# Fitting a minibinder to flagellar FliJ

The surface in question on FliJ, a flagellar protein from Pseudomonadota, spans two helical stretches and the short loop between them. Leucines, tyrosines and phenylalanines lie along it, interspersed with polar and charged side chains.

Target sequence: MMSASSLKLLLKLAQQQTDSSVKKLGKLSFQQQEAEKKLNLLLQYRQNYQSHLQNSIAQGIDHMEWLNFTAFMKKLDTAIAEQRQAVLHAQSTRIAGNNEFLSHQRKLKSYDTLSQRQQDAENQRQTKREQKLQDEFASNAFSRNASPVKDS

The starting minibinder has 64 residues: MSSDEAIIIILIAMMSDALEVIREFMASGGKSEQDRKIIQLLEEQKDYLWRLLRRYRRRRRRRR

The predicted pose of the binder on its target:
């Protein structure tokens, strides 16, 4: 049987771990959202840039300048692919953080359940002790009512 | 102003807008190597577009 002070310590530590993992999860969720916003921004700029480039083709831009725009688009597509990987990483990291939080939450609930069972057992023991003392006090009061100690 | 110059000016404005937004992300979040790479890419293209714009303006001045 675990002592009451040991269980209270474990409950406090589990609460602290749960609280810390909630804060971590919030930060990971923000980081995932920021990575997604960056990806969407790059995709929007790629689309707009490609549209303006096609207008330039129709209007007869110089061939060498065209090659430079095409080279930039290729580099931009590489950056977009890398940002897609960053989004996947942020998502995986958030999922891991959520699993960590759930693990701490399960531990906290287990200790809370044990703490409640220990308190209930102590309350039952105290109730029985109080009833026993009341029964003994009533019996002893009948025997001691003739006692001169309090009749002064 | 030629349509080529107008397109180049629009592309420069697009690069400037993208740089501003991504720098705001870096200021509010963790600084990443990917953010630095994107900024470098956009800054290099913006510099190229400015050089190209100056070249077109010189060509216009010579066409009298």
């Amino acid at each position: 049987m675990m002592s009451a002070s040991s269980l209270k310590l474990l409950l406090k530590l589990a609460q602290q771990q749960t609280d810390s993992s909630v804060k971590k999860l919030g930060k990971l969720s923000f980081q995932q959202q920021e990575a997604e916003k960056k990806l969407n921004l790059l995709l929007q700029y790629r689309q707009n840039y490609q549209s303006h480039l096609q207008n330039s083709i129709a209007q007869g831009i110089d061939h060498m300048e065209w090659l430079n725009f095409t080279a930039f688009m290729k580099k931009l597509d590489t950056a977009i692919a890398e940002q897609r990987q960053a989004v996947l990483h942020a998502q995986s990291t958030r999922i891991a953080g959520n699993n960590e939080f759930l693990s701490h939450q399960r531990k906290l609930k287990s200790y809370d359940t044990l703490s409640q069972r220990q308190q209930d057992a102590e309350n039952q023991r105290q109730t029985k002790r109080e009833q026993k003392l009341q029964d003994e006090f009533a019996s002893n009061a009948f025997s001691r009512n003739a006692s001169p100690v309090k009749d002064s | 102003m030629s349509s080529d110059e107008a397109i180049i000016i629009i592309l420069i404005a697009m690069m400037s807008d993208a740089l501003e937004v991504i720098r705001e992300f870096m200021a509010s979040g963790g600084k990443s190597e990917q953010d630095r790479k994107i900024i470098q890419l956009l800054e290099e293209q913006k510099d190229y577009l400015w050089r190209l714009l100056r070249r077109y303006r010189r060509r216009r001045r010579r066409r009298r």

Every structure and outcome here comes from computation, with nothing measured at the bench. Each candidate makes replacements in the parent, meaning the best design so far, and is compared with it.

## Methionine in place of Leu11

Consider methionine in place of Leu11, in the binder's first helix. Does it raise, lower or preserve predicted binding?

Result: It raises it.

The starting design has no reliable placement on FliJ, whereas this candidate settles with Met11 against the target's Tyr49, His52 and Leu53. Methionine's flexible, unbranched chain may fit between those rings more easily than leucine does. This candidate becomes the parent.

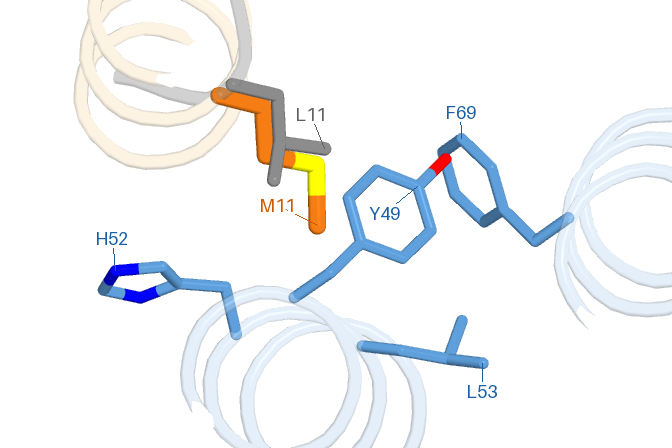
Methionine (new, orange) in place of Leu11 (old, gray), with target Tyr49, His52, Leu53 and Phe69 in blue. In every panel, a dashed line is a polar contact in that particular model; the text counts only contacts that most of the models share.

## Valine in place of Ile22

How does predicted affinity change with valine in place of Ile22?

Result: It falls.

Ile22, in the first helix, rests on the target's Leu41. Valine, one carbon smaller, makes no lasting contact, probably for lack of reach. A distant hydrogen bond from binder Ser3 to target Gln59 also disappears. Isoleucine stays.

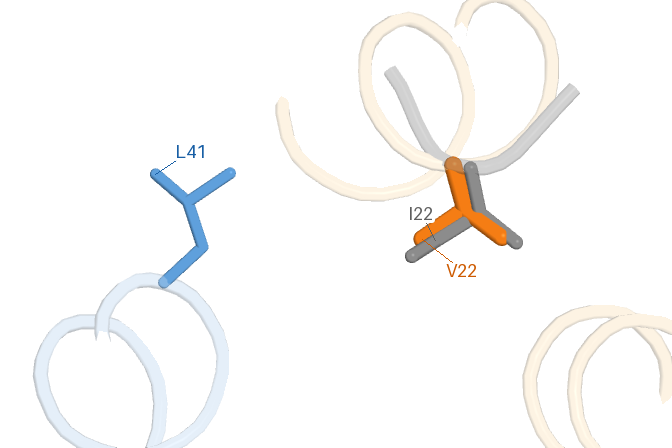
Valine in place of Ile22, with target Leu41.

## Lysine in place of Phe25, tryptophan in place of Gln45

Would lysine in place of Phe25 and tryptophan in place of Gln45 make the binder better?

Result: Probably not; the prediction is far worse.

In the parent, first-helix Phe25 lies against target Glu34 and Lys38, while second-helix Gln45 hydrogen-bonds to target Tyr49 and Asn68 and touches Phe72. The candidate has no dependable binding arrangement and is dropped. Lost aromatic packing or crowding by tryptophan could be responsible, but their effects cannot be separated.

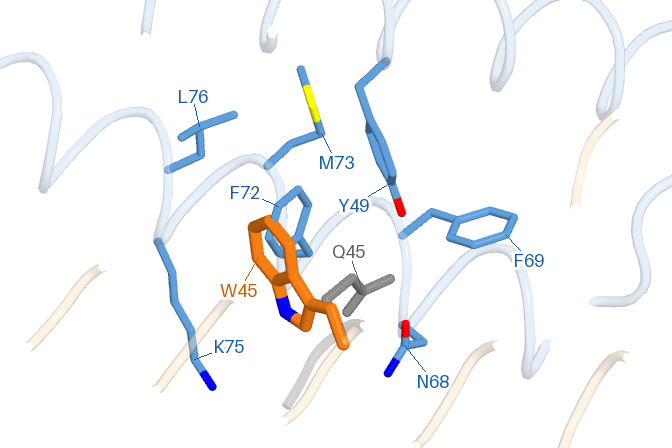
Tryptophan in place of Gln45, overlaid on the parent's pose, with target residues including Tyr49, Asn68 and Phe72.

## Tyrosine in place of Ile7, methionine in place of Leu52

Does tyrosine in place of Ile7, together with methionine in place of Leu52, improve binding, or is the pair a liability?

Result: It's a predicted liability.

Tyr7 keeps isoleucine's contacts with target His52 and Asn55. In the second helix, Met52 keeps target Glu65 and adds Phe69. However, binder Ile10, Met11 and Met14 lose their contacts with target His52, Leu53 and Tyr49, respectively, suggesting that the first helix sits less snugly. Neither replacement can be blamed alone, and neither is kept.

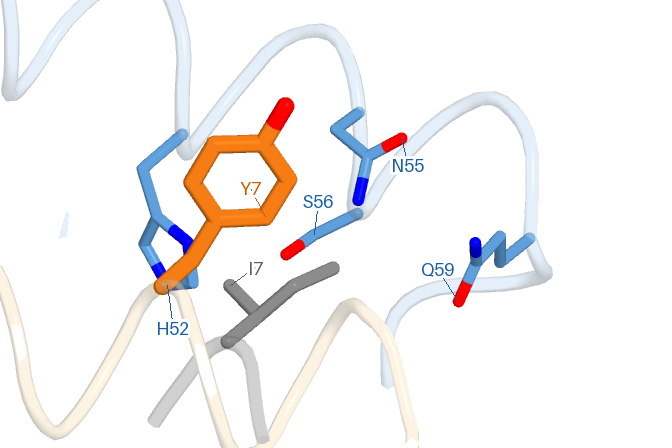
Tyrosine in place of Ile7, with target His52, Asn55, Ser56 and Gln59.

## Isoleucine in place of Val21, valine in place of Ile22

True or false: with isoleucine in place of Val21 and valine in place of Ile22, the candidate binds less tightly than the parent?

Result: True, it is predicted to bind less tightly.

Both original side chains touch target Leu41. Swapping them preserves the composition but leaves the binder's placement uncertain. Valine at 22 is already unfavorable alone, and a larger neighbor apparently cannot compensate. The parent stands.

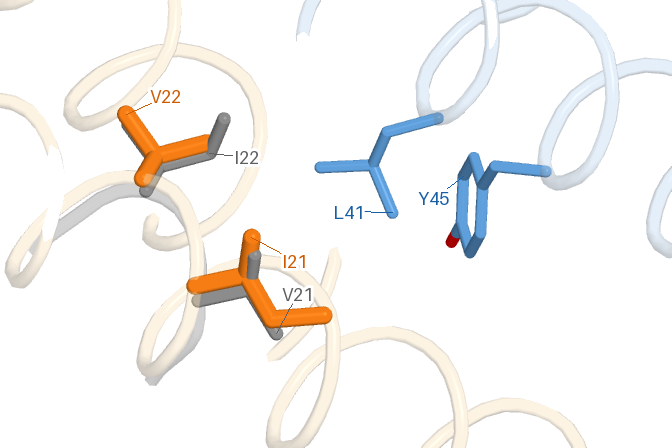
Isoleucine in place of Val21 and valine in place of Ile22, with target Leu41 and Tyr45.

## Proline in place of Asp35

Consider proline in place of Asp35, in the second helix. Does it raise, lower or preserve predicted binding?

Result: It lowers it sharply.

Asp35 forms a salt bridge with target Lys38, and with proline no convincing complex emerges. Proline removes the charge and lacks the backbone hydrogen used in helical bonding, so both the contact and the helix may suffer. Aspartate remains.

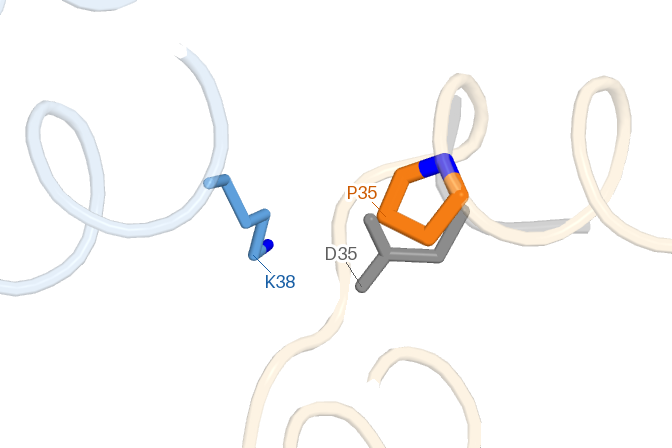
Proline in place of Asp35, overlaid on the parent's pose, with target Lys38.

## Leucine in place of Asp4, tryptophan in place of Tyr48

What happens to predicted affinity with leucine in place of Asp4 and tryptophan in place of Tyr48?

Result: It rises by a large margin.

Early in the first helix, Asp4 only grazes target Gln59, whereas leucine lies against both Ser56 and Gln59. In the second helix, Tyr48 touches target Asn68, whereas the broader tryptophan covers Glu65, Asn68 and Phe69. Elsewhere, binder Gln34 gains a hydrogen bond to the backbone of target Ala79, binder Ser3 trades its hydrogen bond to Gln59 for packing, and binder Met11 loses target Leu53.

Wider packing near the target's loop plausibly explains the gain, though neither replacement is tested alone. Both pass into the new parent.

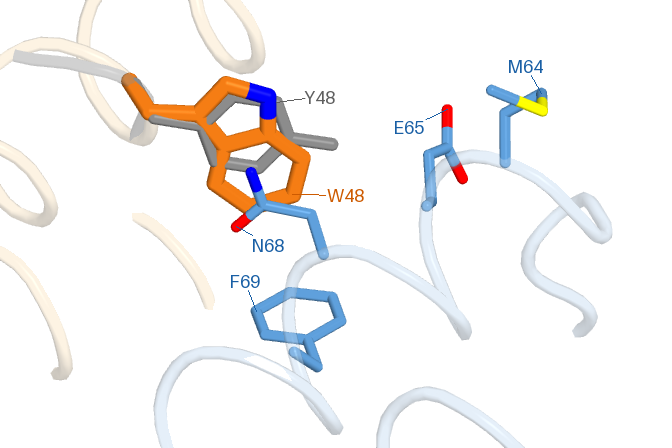
Tryptophan in place of Tyr48, with target Met64, Glu65, Asn68 and Phe69.

## Glutamate in place of Met14

Would glutamate in place of Met14 make the binder better?

Result: Probably not; predicted binding looks about the same.

Midway along the first helix, Met14 touches target Asn48, Tyr49 and His52. Glutamate exchanges Tyr49 for Tyr45 and hydrogen-bonds to His52, while binder Asp17 and Ala18 lose their hold on Tyr45. Gains and losses seem to cancel, and methionine stays.

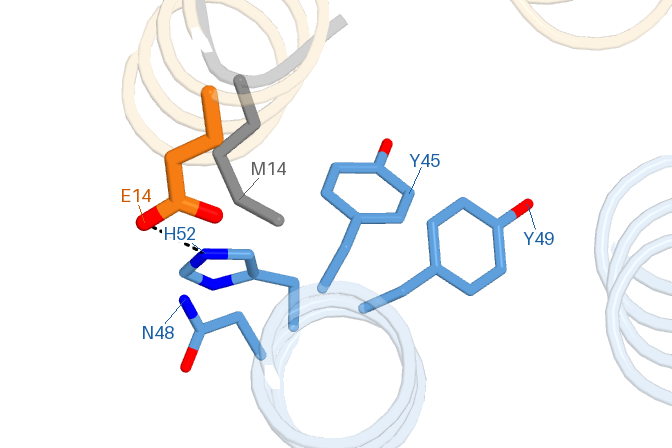
Glutamate in place of Met14, with target Tyr45, Asn48, Tyr49 and His52.

## Glutamate in place of Val21

Does glutamate in place of Val21 improve binding, or is it a liability?

Result: Neither; it is predicted to be roughly neutral.

Glutamate preserves valine's packing against target Leu41 and adds a hydrogen bond to Tyr45. Binder Asp17 loses its own bond to that tyrosine, so one acid appears simply to stand in for another. The parent is unchanged.

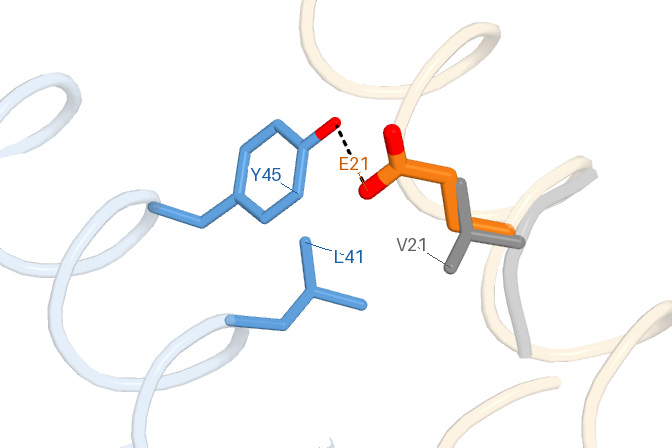
Glutamate in place of Val21, with target Leu41 and Tyr45.

## Lysine in place of Ser28

True or false: with lysine in place of Ser28, the candidate binds less tightly than the parent?

Result: False; modelled binding is roughly equal.

Ser28, late in the first helix, has no consistent partner, while lysine reaches target Glu34 to form a salt bridge. Such a bridge may barely repay the cost of shedding water and restraining a flexible side chain. It is not carried forward.

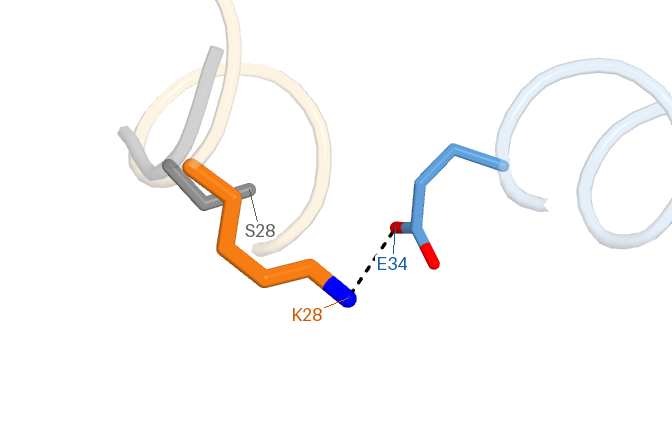
Lysine in place of Ser28, with target Glu34.

## Tyrosine in place of Asp35

Consider tyrosine in place of Asp35. Does it raise, lower or preserve predicted binding?

Result: It lowers it.

Tyrosine leans on target Lys38 but cannot form the salt bridge. Binder Phe25 also loses target Lys37 and Lys38, and binder Asp17 loses its bond to target Tyr45. Together with the proline candidate, this suggests that negative charge is useful here. Asp35 is retained.

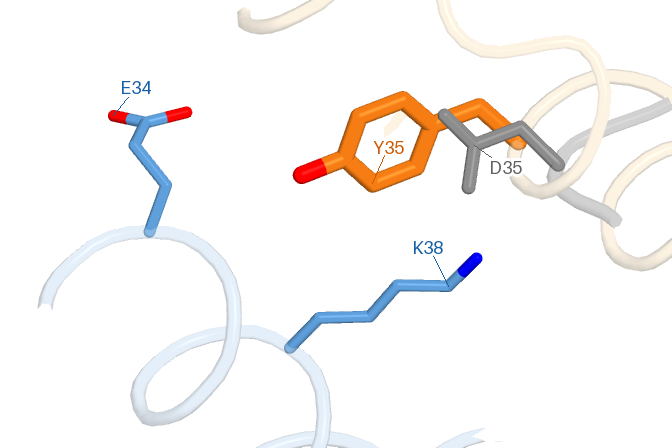
Tyrosine in place of Asp35, with target Glu34 and Lys38.

## Methionine in place of Arg59

How does predicted affinity respond to methionine in place of Arg59?

Result: It holds about steady.

Near the end of the second helix, Arg59 only brushes target Asp62 and Glu65, and methionine finds no stable contact. Despite the complementary charges, there seems to be little to lose. The parent keeps arginine.

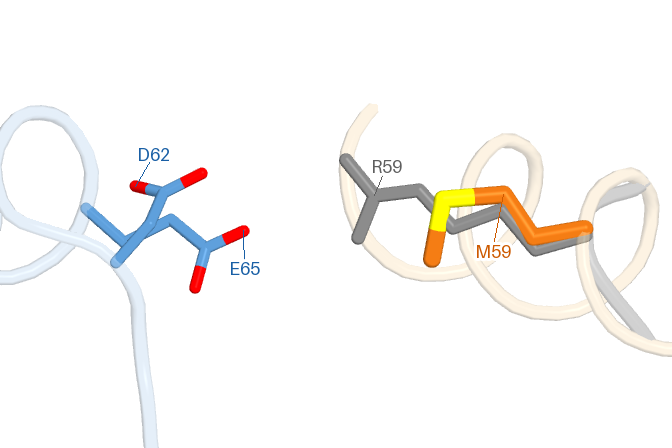
Methionine in place of Arg59, with target Asp62 and Glu65.

## Glutamate in place of Gln45

Would glutamate in place of Gln45 make the binder better?

Result: Probably not; the prediction hardly moves.

Glutamate keeps the hydrogen bond to target Tyr49 and the contact with Phe72. It loses the bond to target Asn68 but adds packing against Tyr49. Its close resemblance to glutamine in shape may explain the tolerance. Gln45 stays.

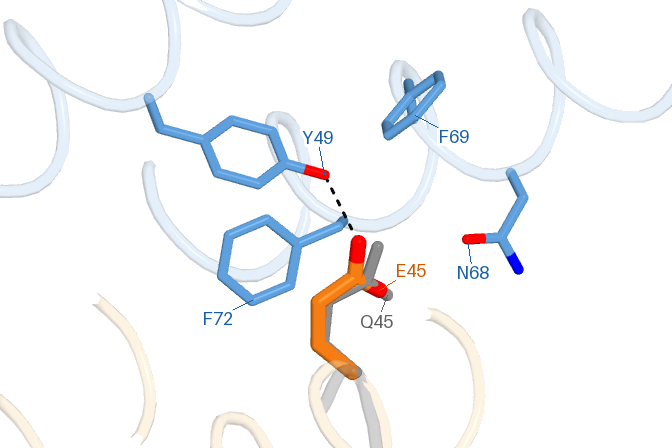
Glutamate in place of Gln45, with target Tyr49, Asn68, Phe69 and Phe72.

## Aspartate in place of Met14

Does aspartate in place of Met14 improve binding, or is it a liability?

Result: Neither; the computed effect is about neutral.

Aspartate gives up methionine's packing against target Asn48, Tyr49 and His52, instead touching Tyr45 and hydrogen-bonding to His52. As with glutamate, the polar bond may offset lost packing. The parent carries on with Met14.

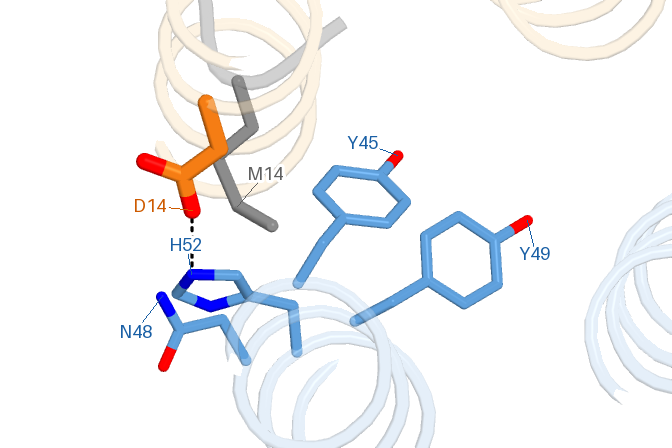
Aspartate in place of Met14, with target Tyr45, Asn48, Tyr49 and His52.

## Valine in place of Tyr56

True or false: valine in place of Tyr56 weakens binding relative to the parent?

Result: False; predicted binding is roughly equal.

Second-helix Tyr56 rests against target Glu65 and hydrogen-bonds to it, while valine makes no persistent contact. New packing of binder Leu4 against target Ile61, and binder Met14 against target Tyr45, may compensate, or the tyrosine may contribute little. Valine is not adopted.

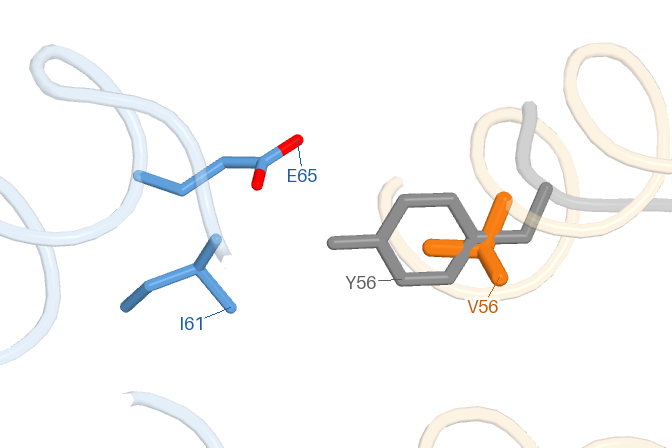
Valine in place of Tyr56, with target Ile61 and Glu65.

## Glutamine in place of Trp48, aspartate in place of Tyr56

Consider glutamine in place of Trp48 and aspartate in place of Tyr56. Do they raise, lower or preserve predicted binding?

Result: They roughly preserve it.

Tryptophan's broad packing gives way to a hydrogen bond with target Asn68, and Asp56 puts a negative charge beside the target's acidic Glu65. Both look costly, so the local contacts do not explain the outcome. Gains elsewhere, including a salt bridge from binder Arg55 to target Asp62, may help. The parent stands.

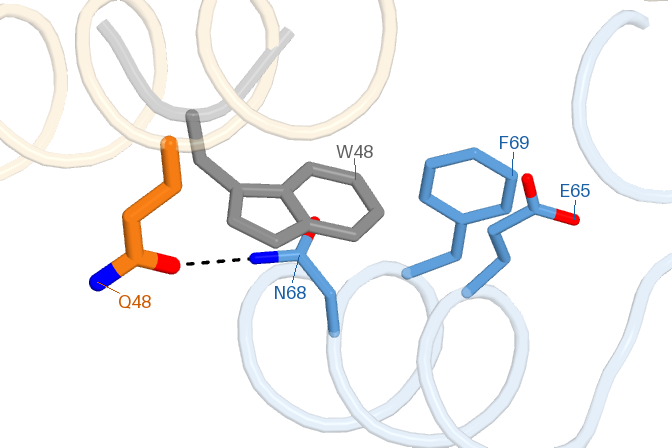
Glutamine in place of Trp48, with target Glu65, Asn68 and Phe69.

## What FliJ wants from a binder

The best design carries leucine in place of Asp4, methionine in place of Leu11 and tryptophan in place of Tyr48. Its interface is confidently modelled, and its predicted binding is far better than that of the starting design.

Its sequence: MSSLEAIIIIMIAMMSDALEVIREFMASGGKSEQDRKIIQLLEEQKDWLWRLLRRYRRRRRRRR

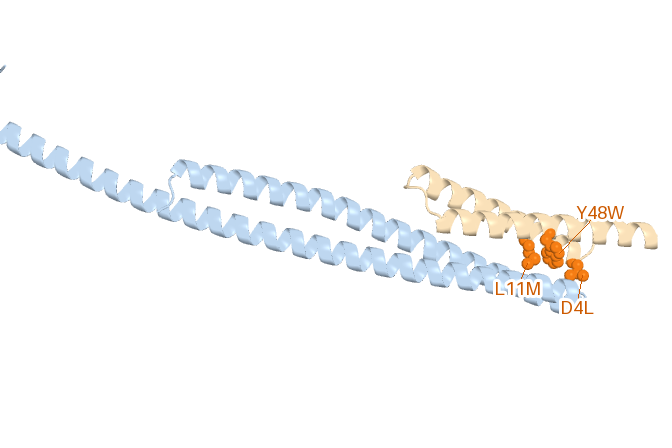
The whole complex, with FliJ in pale blue, the binder in pale orange and the binder's Leu4, Met11 and Trp48 as orange spheres.

The predictions favor two helices that lay mostly nonpolar side chains along the target's aromatic and leucine-rich surface. The clearest case is a flexible methionine at binder position 11, against target Tyr49, His52 and Phe69. Binder Met15, Leu41 and Leu42 cover target Phe72, though none is varied. Near the target's loop, Leu4 and Trp48 are favored as a pair, but tryptophan appears replaceable in at least one combination.

Elsewhere on the binder, the predictions favor aspartate at 35, facing target Lys38, and isoleucine over valine at 22, even though Ile22 has no steady contact in the best design. Position 45 accepts glutamine or glutamate, each bonding to target Tyr49. Positions 14 and 21 tolerate acids that find hydrogen-bond partners, and the replacements at 28, 56 and 59 matter little, so an added polar contact need not be an improvement.

The replacements to avoid on this evidence are valine at 22, proline or tyrosine at 35, lysine at 25 combined with tryptophan at 45, and tyrosine at 7 combined with methionine at 52.